# Reading substitutions in a minibinder for ADP-ribose pyrophosphatase

The target, ADP-ribose pyrophosphatase from Euryarchaeota: MKRKEIVTSFLFKDGKILLLKRSNKVGTFRGKWAGVSGYIENENSLEAALREIKEETGVDSKYLELLKIGIPFDVNDSINDTTWSINPFLFLFKGDEIIIDWEHDTYEWIYPNEMENYDTVKNLKETLFNLIENADLK

The starting minibinder, 65 residues long: IVIVFNKYGLAILRELEDGKYEIQLYPSNGSEKIVEILDDLKKYSPSDQEKLQKIANEYADEKFQ

Co-folded model of the target and the binder:
């Protein structure tokens, strides 16, 4: 099984988090909703997170405040023969504008409790719960 | 920083420079956020994450009702 390291970032604004809908042109999880995700390259995970946010949403780091770094965890994906090492991040978004790239169809600001209504990539809820606590489970 | 959510909204609890805590409450019904300073939490260390999460959730439940 292949191993790949990725970042997954959630932008937070006014009680909501940002989801992006992956297009039919991407290699994995086509048409599924995700956070701002990408492979870690010749860089640390925070650098990758900020780079992917800029690439996928147009948001410069000066409009971001880091709220939380999640604990990295592995997800086994037998469909893609891959173990994903997910590095979670939560940023406060201090700007107003999102400009999505060509690899995504659209975006949506959602309240965290609405995520169950979206067809998301594997373990996106687990990634979110690494960053914020779902109190309804108590 | 502690971030908790439920069906009524989301709470962010963070420590201030003077050791007080600020809680920000974001109702999911679209109402204006609520920001309050919680003086009675000074006794808790920021490292007490589970305790602070429970406090944030209980405070949010009280305010959202």
């Amino acid at each position: 099984m292949k191993r790949k390291e990725i970042v997954t970032s959630f932008l937070f604004k006014d009680g909501k988090i940002l989801l992006l809908k992956r297009s039919n042109k991407v290699g994995t999880f086509r048409g599924k909703w995700a956070g701002v995700s990408g492979y870690i390259e010749n860089e640390n995970s925070l650098e990758a997170a900020l780079r992917e946010i800029k690439e996928e949403t147009g948001v410069d780091s000066k409009y971001l405040e880091l709220l939380k770094i999640g604990i990295p965890f592995d997800v086994n994906d037998s469909i893609n023969d891959t173990t994903w090492s997910i590095n979670p991040f939560l940023f406060l978004f201090k700007g107003d504008e999102i400009i999505i790239d060509w690899e995504h169809d659209t975006y949506e600001w959602i309240y965290p409790n609405e995520m169950e209504n979206y067809d998301t990539v594997k373990n996106l809820k687990e990634t979110l719960f690494n960053l914020i606590e779902n109190a309804d489970l108590k | 920083i502690v971030i908790v959510f439920n069906k009524y909204g989301l709470a962010i609890l963070r420590e201030l420079e003077d050791g007080k805590y600020e809680i920000q409450l974001y109702p999911s019904n679209g109402s204006e956020k609520i920001v309050e300073i919680l003086d009675d939490l000074k006794k808790y260390s920021p490292s007490d994450q589970e305790k602070l999460q429970k406090i944030a959730n209980e405070y949010a439940d009280e305010k959202f009702q």

The binder's first strand forms backbone hydrogen bonds with target E133 and A135. Beside them lies a largely nonpolar patch that includes target F12, P112, F129 and I132, with acidic residues such as E65 and D136 elsewhere around the site. The binder's second and third strands, its loops and its helix also contribute contacts.

Every structure and outcome here reflects a computer model's assessment of the interface, not an experimental measurement.

## 1. F5W

Binder F5 sits in the first strand. What happens when it becomes tryptophan?

Prediction: F5W is expected to hurt. Phenylalanine rests against target P112, N113, F129, I132, E133 and N134, whereas the variant cannot be placed reliably. The larger ring may fit poorly here.

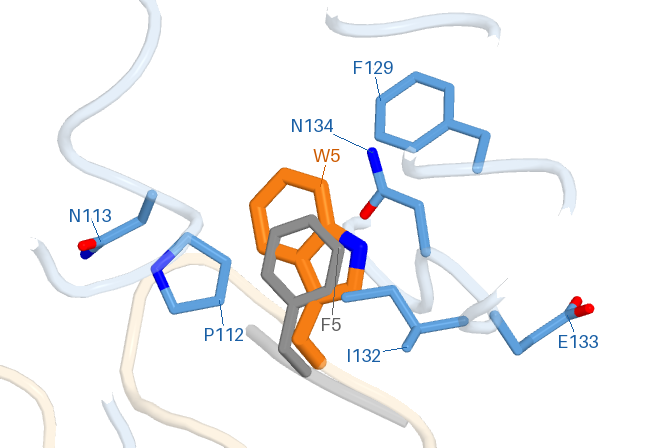
F5W, with the old side chain gray, the new one orange, and target residues including P112, F129 and I132 blue. Each close-up shows one of several predicted models, with close polar atoms joined by dashes; the discussion ignores those that don't recur across predictions.

## 2. F5M

How does methionine fare at the same position?

Prediction: F5M is favored by the calculation and carried forward. Methionine keeps the backbone hydrogen bonds and all the packing except that with target E133, while binder L10 gains contact with target I132. A flexible nonpolar chain may settle in more easily than a rigid ring.

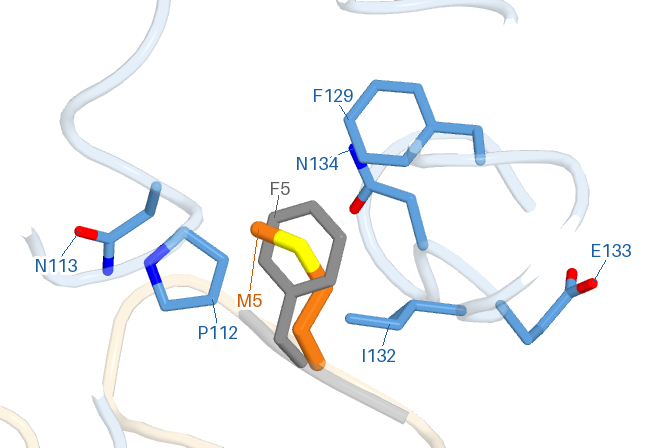
F5M among target P112, N113, F129 and I132.

## 3. V4K

What does lysine do in place of the neighboring binder V4?

Prediction: V4K is strongly disfavored. Valine lies against target E133, and although lysine could in principle pair with that acid, no dependable arrangement emerges. Losing valine's preference for strands may unsettle the backbone pairing.

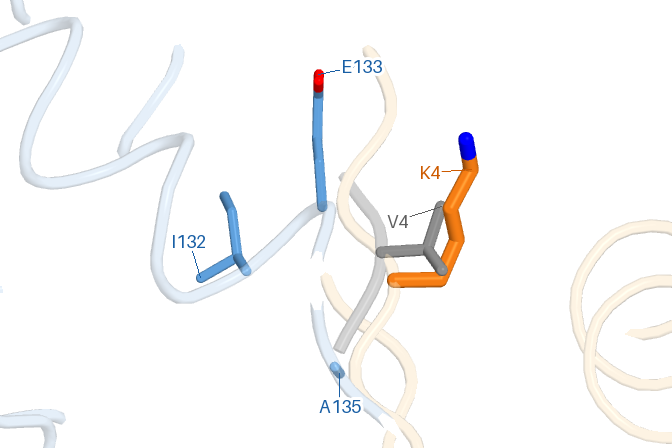
V4K beside target I132, E133 and A135.

## 4. Q53R

Binder Q53 lies in the helix. Does arginine change the outlook?

Prediction: Q53R is about neutral and is not kept. Arginine retains glutamine's contact with target E133 and adds a salt bridge to it. However, it approaches the positive target K138, and binder V4 loses its E133 contact, so the effects may cancel.

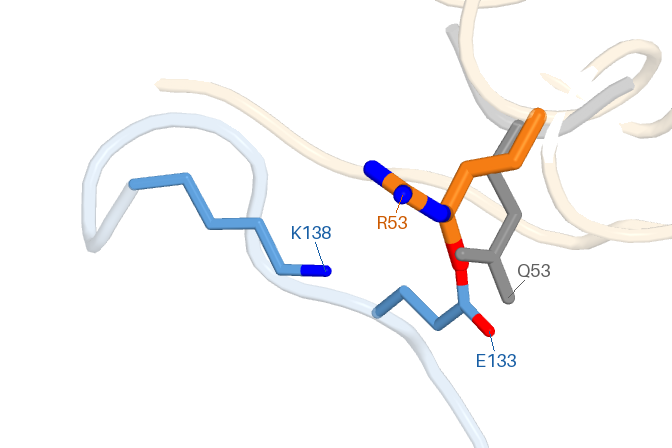
Q53R with target E133 and K138.

## 5. M5Q

What if binder M5 becomes glutamine, which is similar in size?

Prediction: The calculation disfavors M5Q. Methionine's contacts with target P112, F129 and I132 give way to an uncertain placement of the binder. A polar amide probably suits these nonpolar neighbors less well.

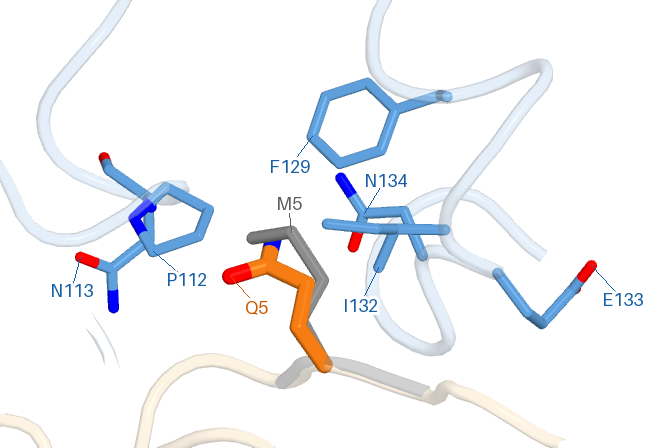
M5Q near target P112, N113, F129 and I132.

## 6. A60I

What follows from replacing A60, in the binder's helix, with isoleucine?

Prediction: A60I is expected to help greatly, and joins F5M in the best design so far. Neither residue touches the target consistently. Binder K7 loses a hydrogen bond to target N113, and binder S28 loses contact with target Y111. These contacts do not explain the gain; better packing within the binder is one possibility.

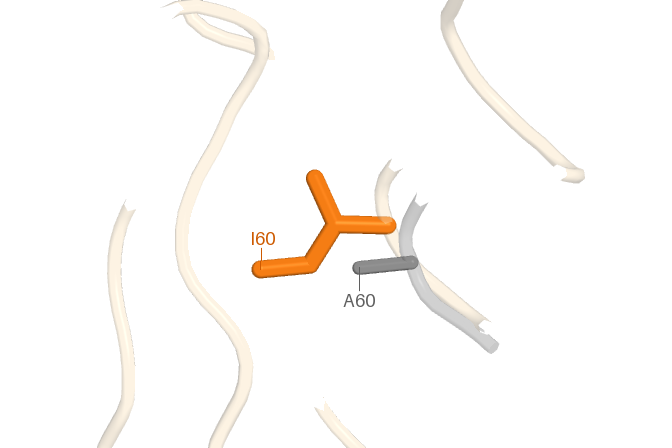
A60I, with no target residue near enough to show.

## 7. I3M

How does methionine compare with isoleucine at binder position 3, in the first strand?

Prediction: I3M is disfavored. Methionine preserves the contact with target I132 and the backbone bond to E133, and also reaches target F12 and L90. The added contacts bring no net benefit, perhaps because branched isoleucine supports the strand better.

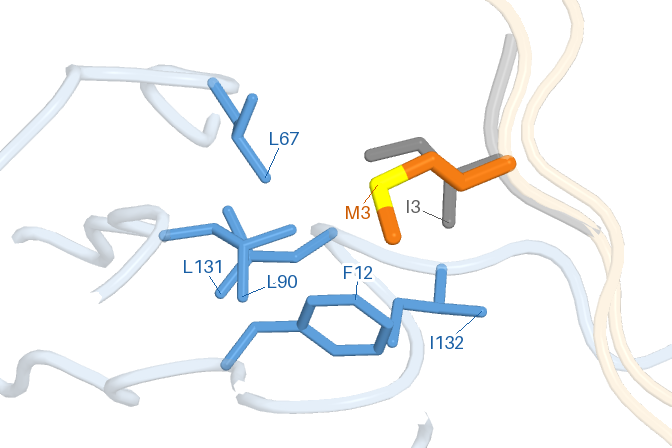
I3M with target F12, L67, L90 and I132.

## 8. R14W

Binder R14 belongs to the second strand. What is the effect of tryptophan there?

Prediction: R14W is expected to hurt. Arginine forms a salt bridge with target E65, while tryptophan finds no lasting partner. Losing the charge pair is the likely cost.

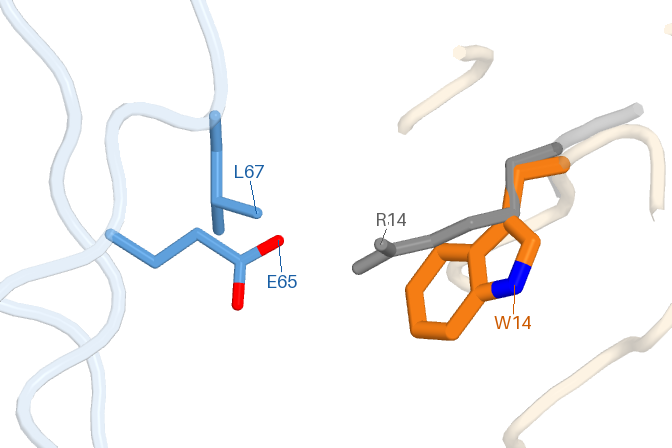
R14W near target E65 and L67.

## 9. M5S

How does the design respond to a small serine at binder position 5?

Prediction: The calculation strongly disfavors M5S. The backbone bonds to target E133 and A135 survive, but methionine's packing disappears, and binder L10 loses target I132. Binder G30 gains a hydrogen bond to target Y111, apparently too little to make up for leaving the nonpolar patch unfilled.

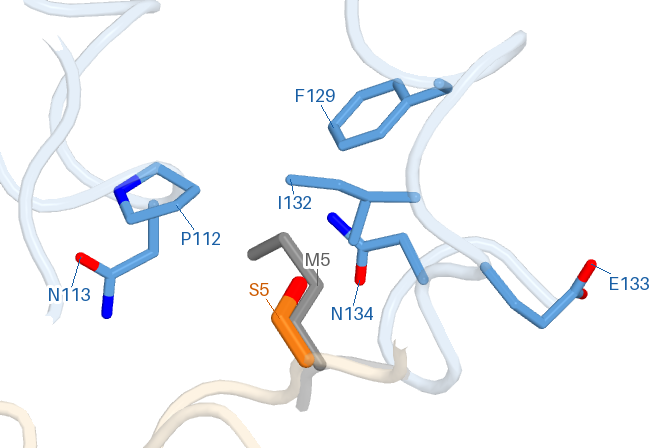
M5S with target P112, F129, I132 and E133.

## 10. N6R

What happens when N6, in the binder's first strand, becomes arginine?

Prediction: N6R is expected to hurt badly. Asparagine only grazes target A135 and D136, yet with arginine the complex is no longer modelled with confidence. A long, positive side chain may be hard to accommodate despite the nearby acid.

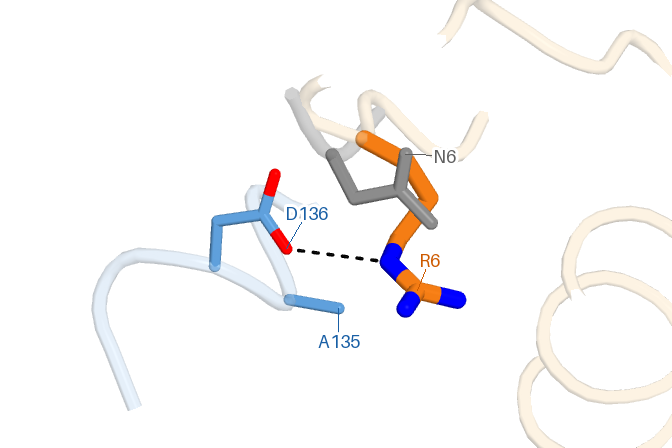
N6R beside target A135 and D136.

## 11. M5K

Lysine, like methionine, is long and flexible. How does it do at binder position 5?

Prediction: M5K is heavily disfavored. Methionine nestles against target P112, F129 and I132, but the lysine variant has no reliable placement. Burying a charge among those residues is probably costly.

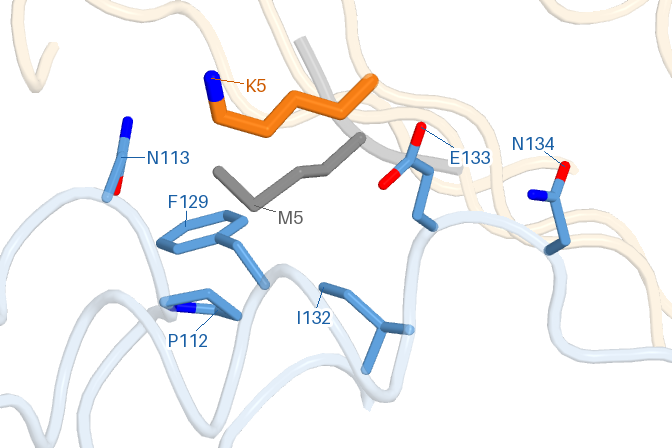
M5K among target P112, N113, F129 and I132.

## 12. M5W

With A60I present, what does tryptophan do at binder position 5?

Prediction: M5W is expected to hurt considerably. Tryptophan touches the same target residues as methionine and keeps the backbone bonds. Elsewhere, binder L10 loses target I132 and binder G30 gains a hydrogen bond to target Y111, suggesting that the bulky ring shifts the binder.

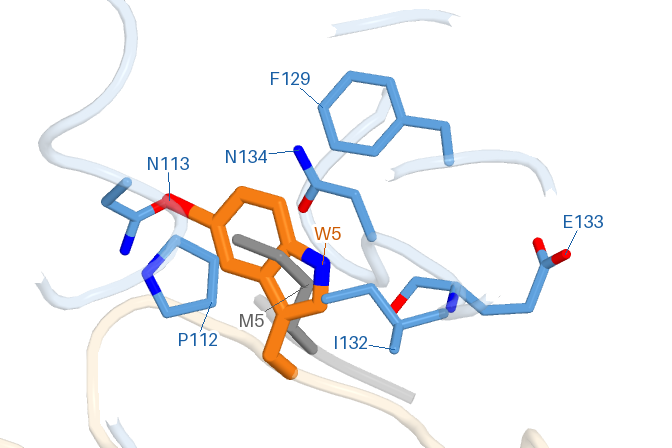
M5W with target P112, F129, I132 and N134.

## 13. N6K

What about lysine in place of binder N6?

Prediction: N6K is strongly disfavored by the calculation. Lysine makes fuller contact with target A135 than asparagine does. Binder K7 and G30 gain hydrogen bonds to target N113 and Y111, respectively, but binder L10 loses target I132. As with arginine, length or charge may disturb the neighboring fit.

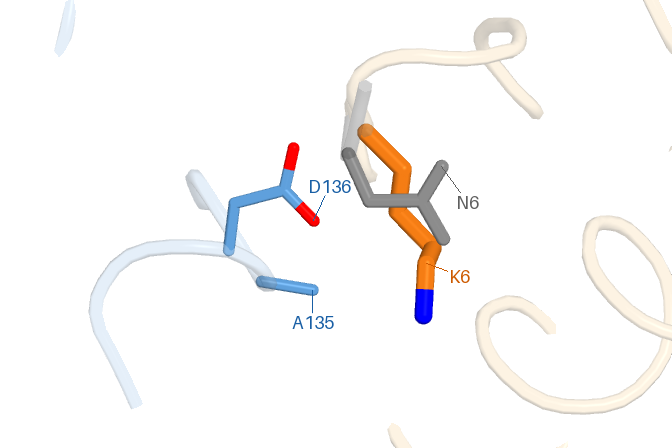
N6K next to target A135 and D136.

## 14. I23L

Does exchanging isoleucine for leucine matter at position 23, in the binder's third strand?

Prediction: I23L makes little difference and is not retained. Neither side chain has a steady target contact, which fits the result. Binder K7 and G30 gain hydrogen bonds to target N113 and Y111 without evident benefit.

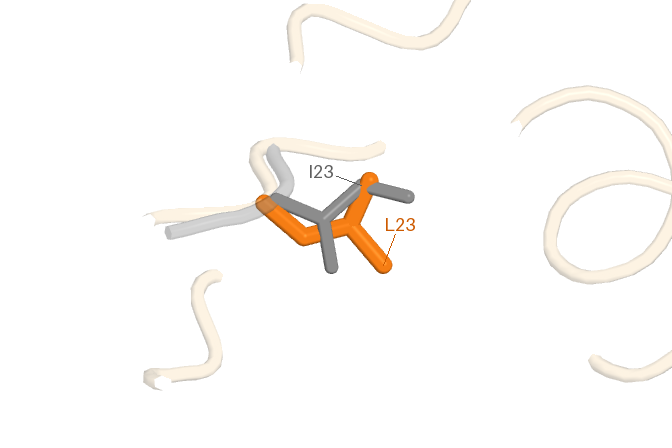
I23L, with no target residue close enough to draw.

## 15. G30I

Binder G30 sits in a loop. How does isoleucine fare there?

Prediction: G30I is expected to hurt severely. Glycine just brushes target Y111, and the variant's position on the target is uncertain. The loop may need glycine's small size or backbone freedom.

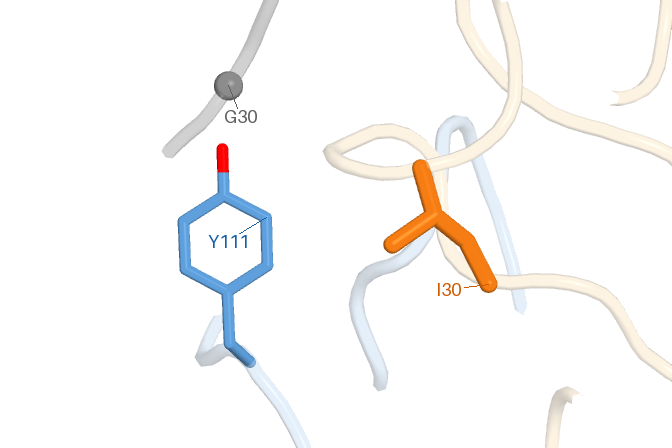
G30I laid onto the earlier design's pose, near target Y111.

## 16. L10V

What results from shortening L10, in the binder's second strand, to valine?

Prediction: L10V is expected to help and is kept. Valine maintains contact with target F12 and trades I132 for P112. Binder K7 regains its hydrogen bond to target N113, while binder S28 and G30 engage target Y111. The shorter, strand-favoring residue may let the sheet sit more comfortably.

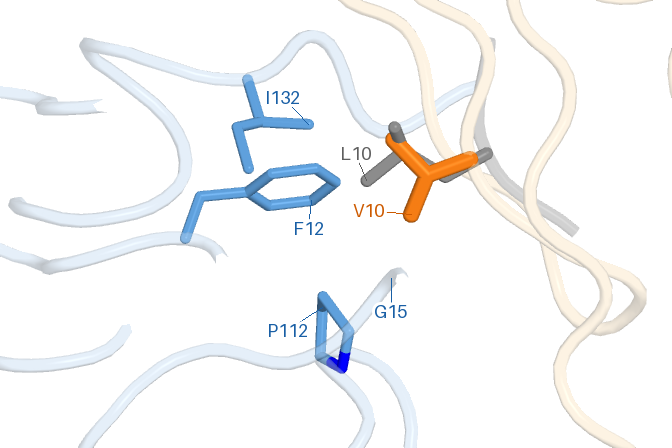
L10V with target F12, G15, P112 and I132.

## What this target wants from a binder

The best design overall combines F5M, A60I and L10V, and is strongly favored over the start, with a confidently predicted interface.

Its sequence: IVIVMNKYGVAILRELEDGKYEIQLYPSNGSEKIVEILDDLKKYSPSDQEKLQKIANEYIDEKFQ

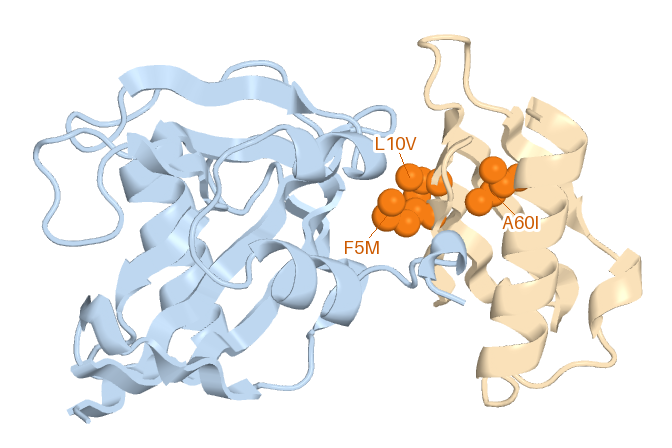
The final complex, with the target pale blue, the binder pale orange, and the side chains changed by F5M, L10V and A60I as orange spheres.

The predictions favor a first strand that pairs with the backbone of target E133 and A135 and presents a flexible, nonpolar side chain at position 5 to target P112, F129 and I132. Methionine does best among those tried, ahead of aromatic, polar and charged alternatives.

Around that anchor, they favor branched nonpolar residues at binder I3, V4 and V10, and arginine at position 14 opposite target E65. Binder I12 and Y26 also cover target F12, though neither is varied here. Isoleucine is strongly preferred to alanine at binder position 60, despite having no steady target contact.

The calculations argue against long, positive side chains at binder positions 4 to 6, tryptophan at 5 or 14, and isoleucine in place of G30. Extra contacts alone, as I3M and N6K show, do not ensure better predicted binding.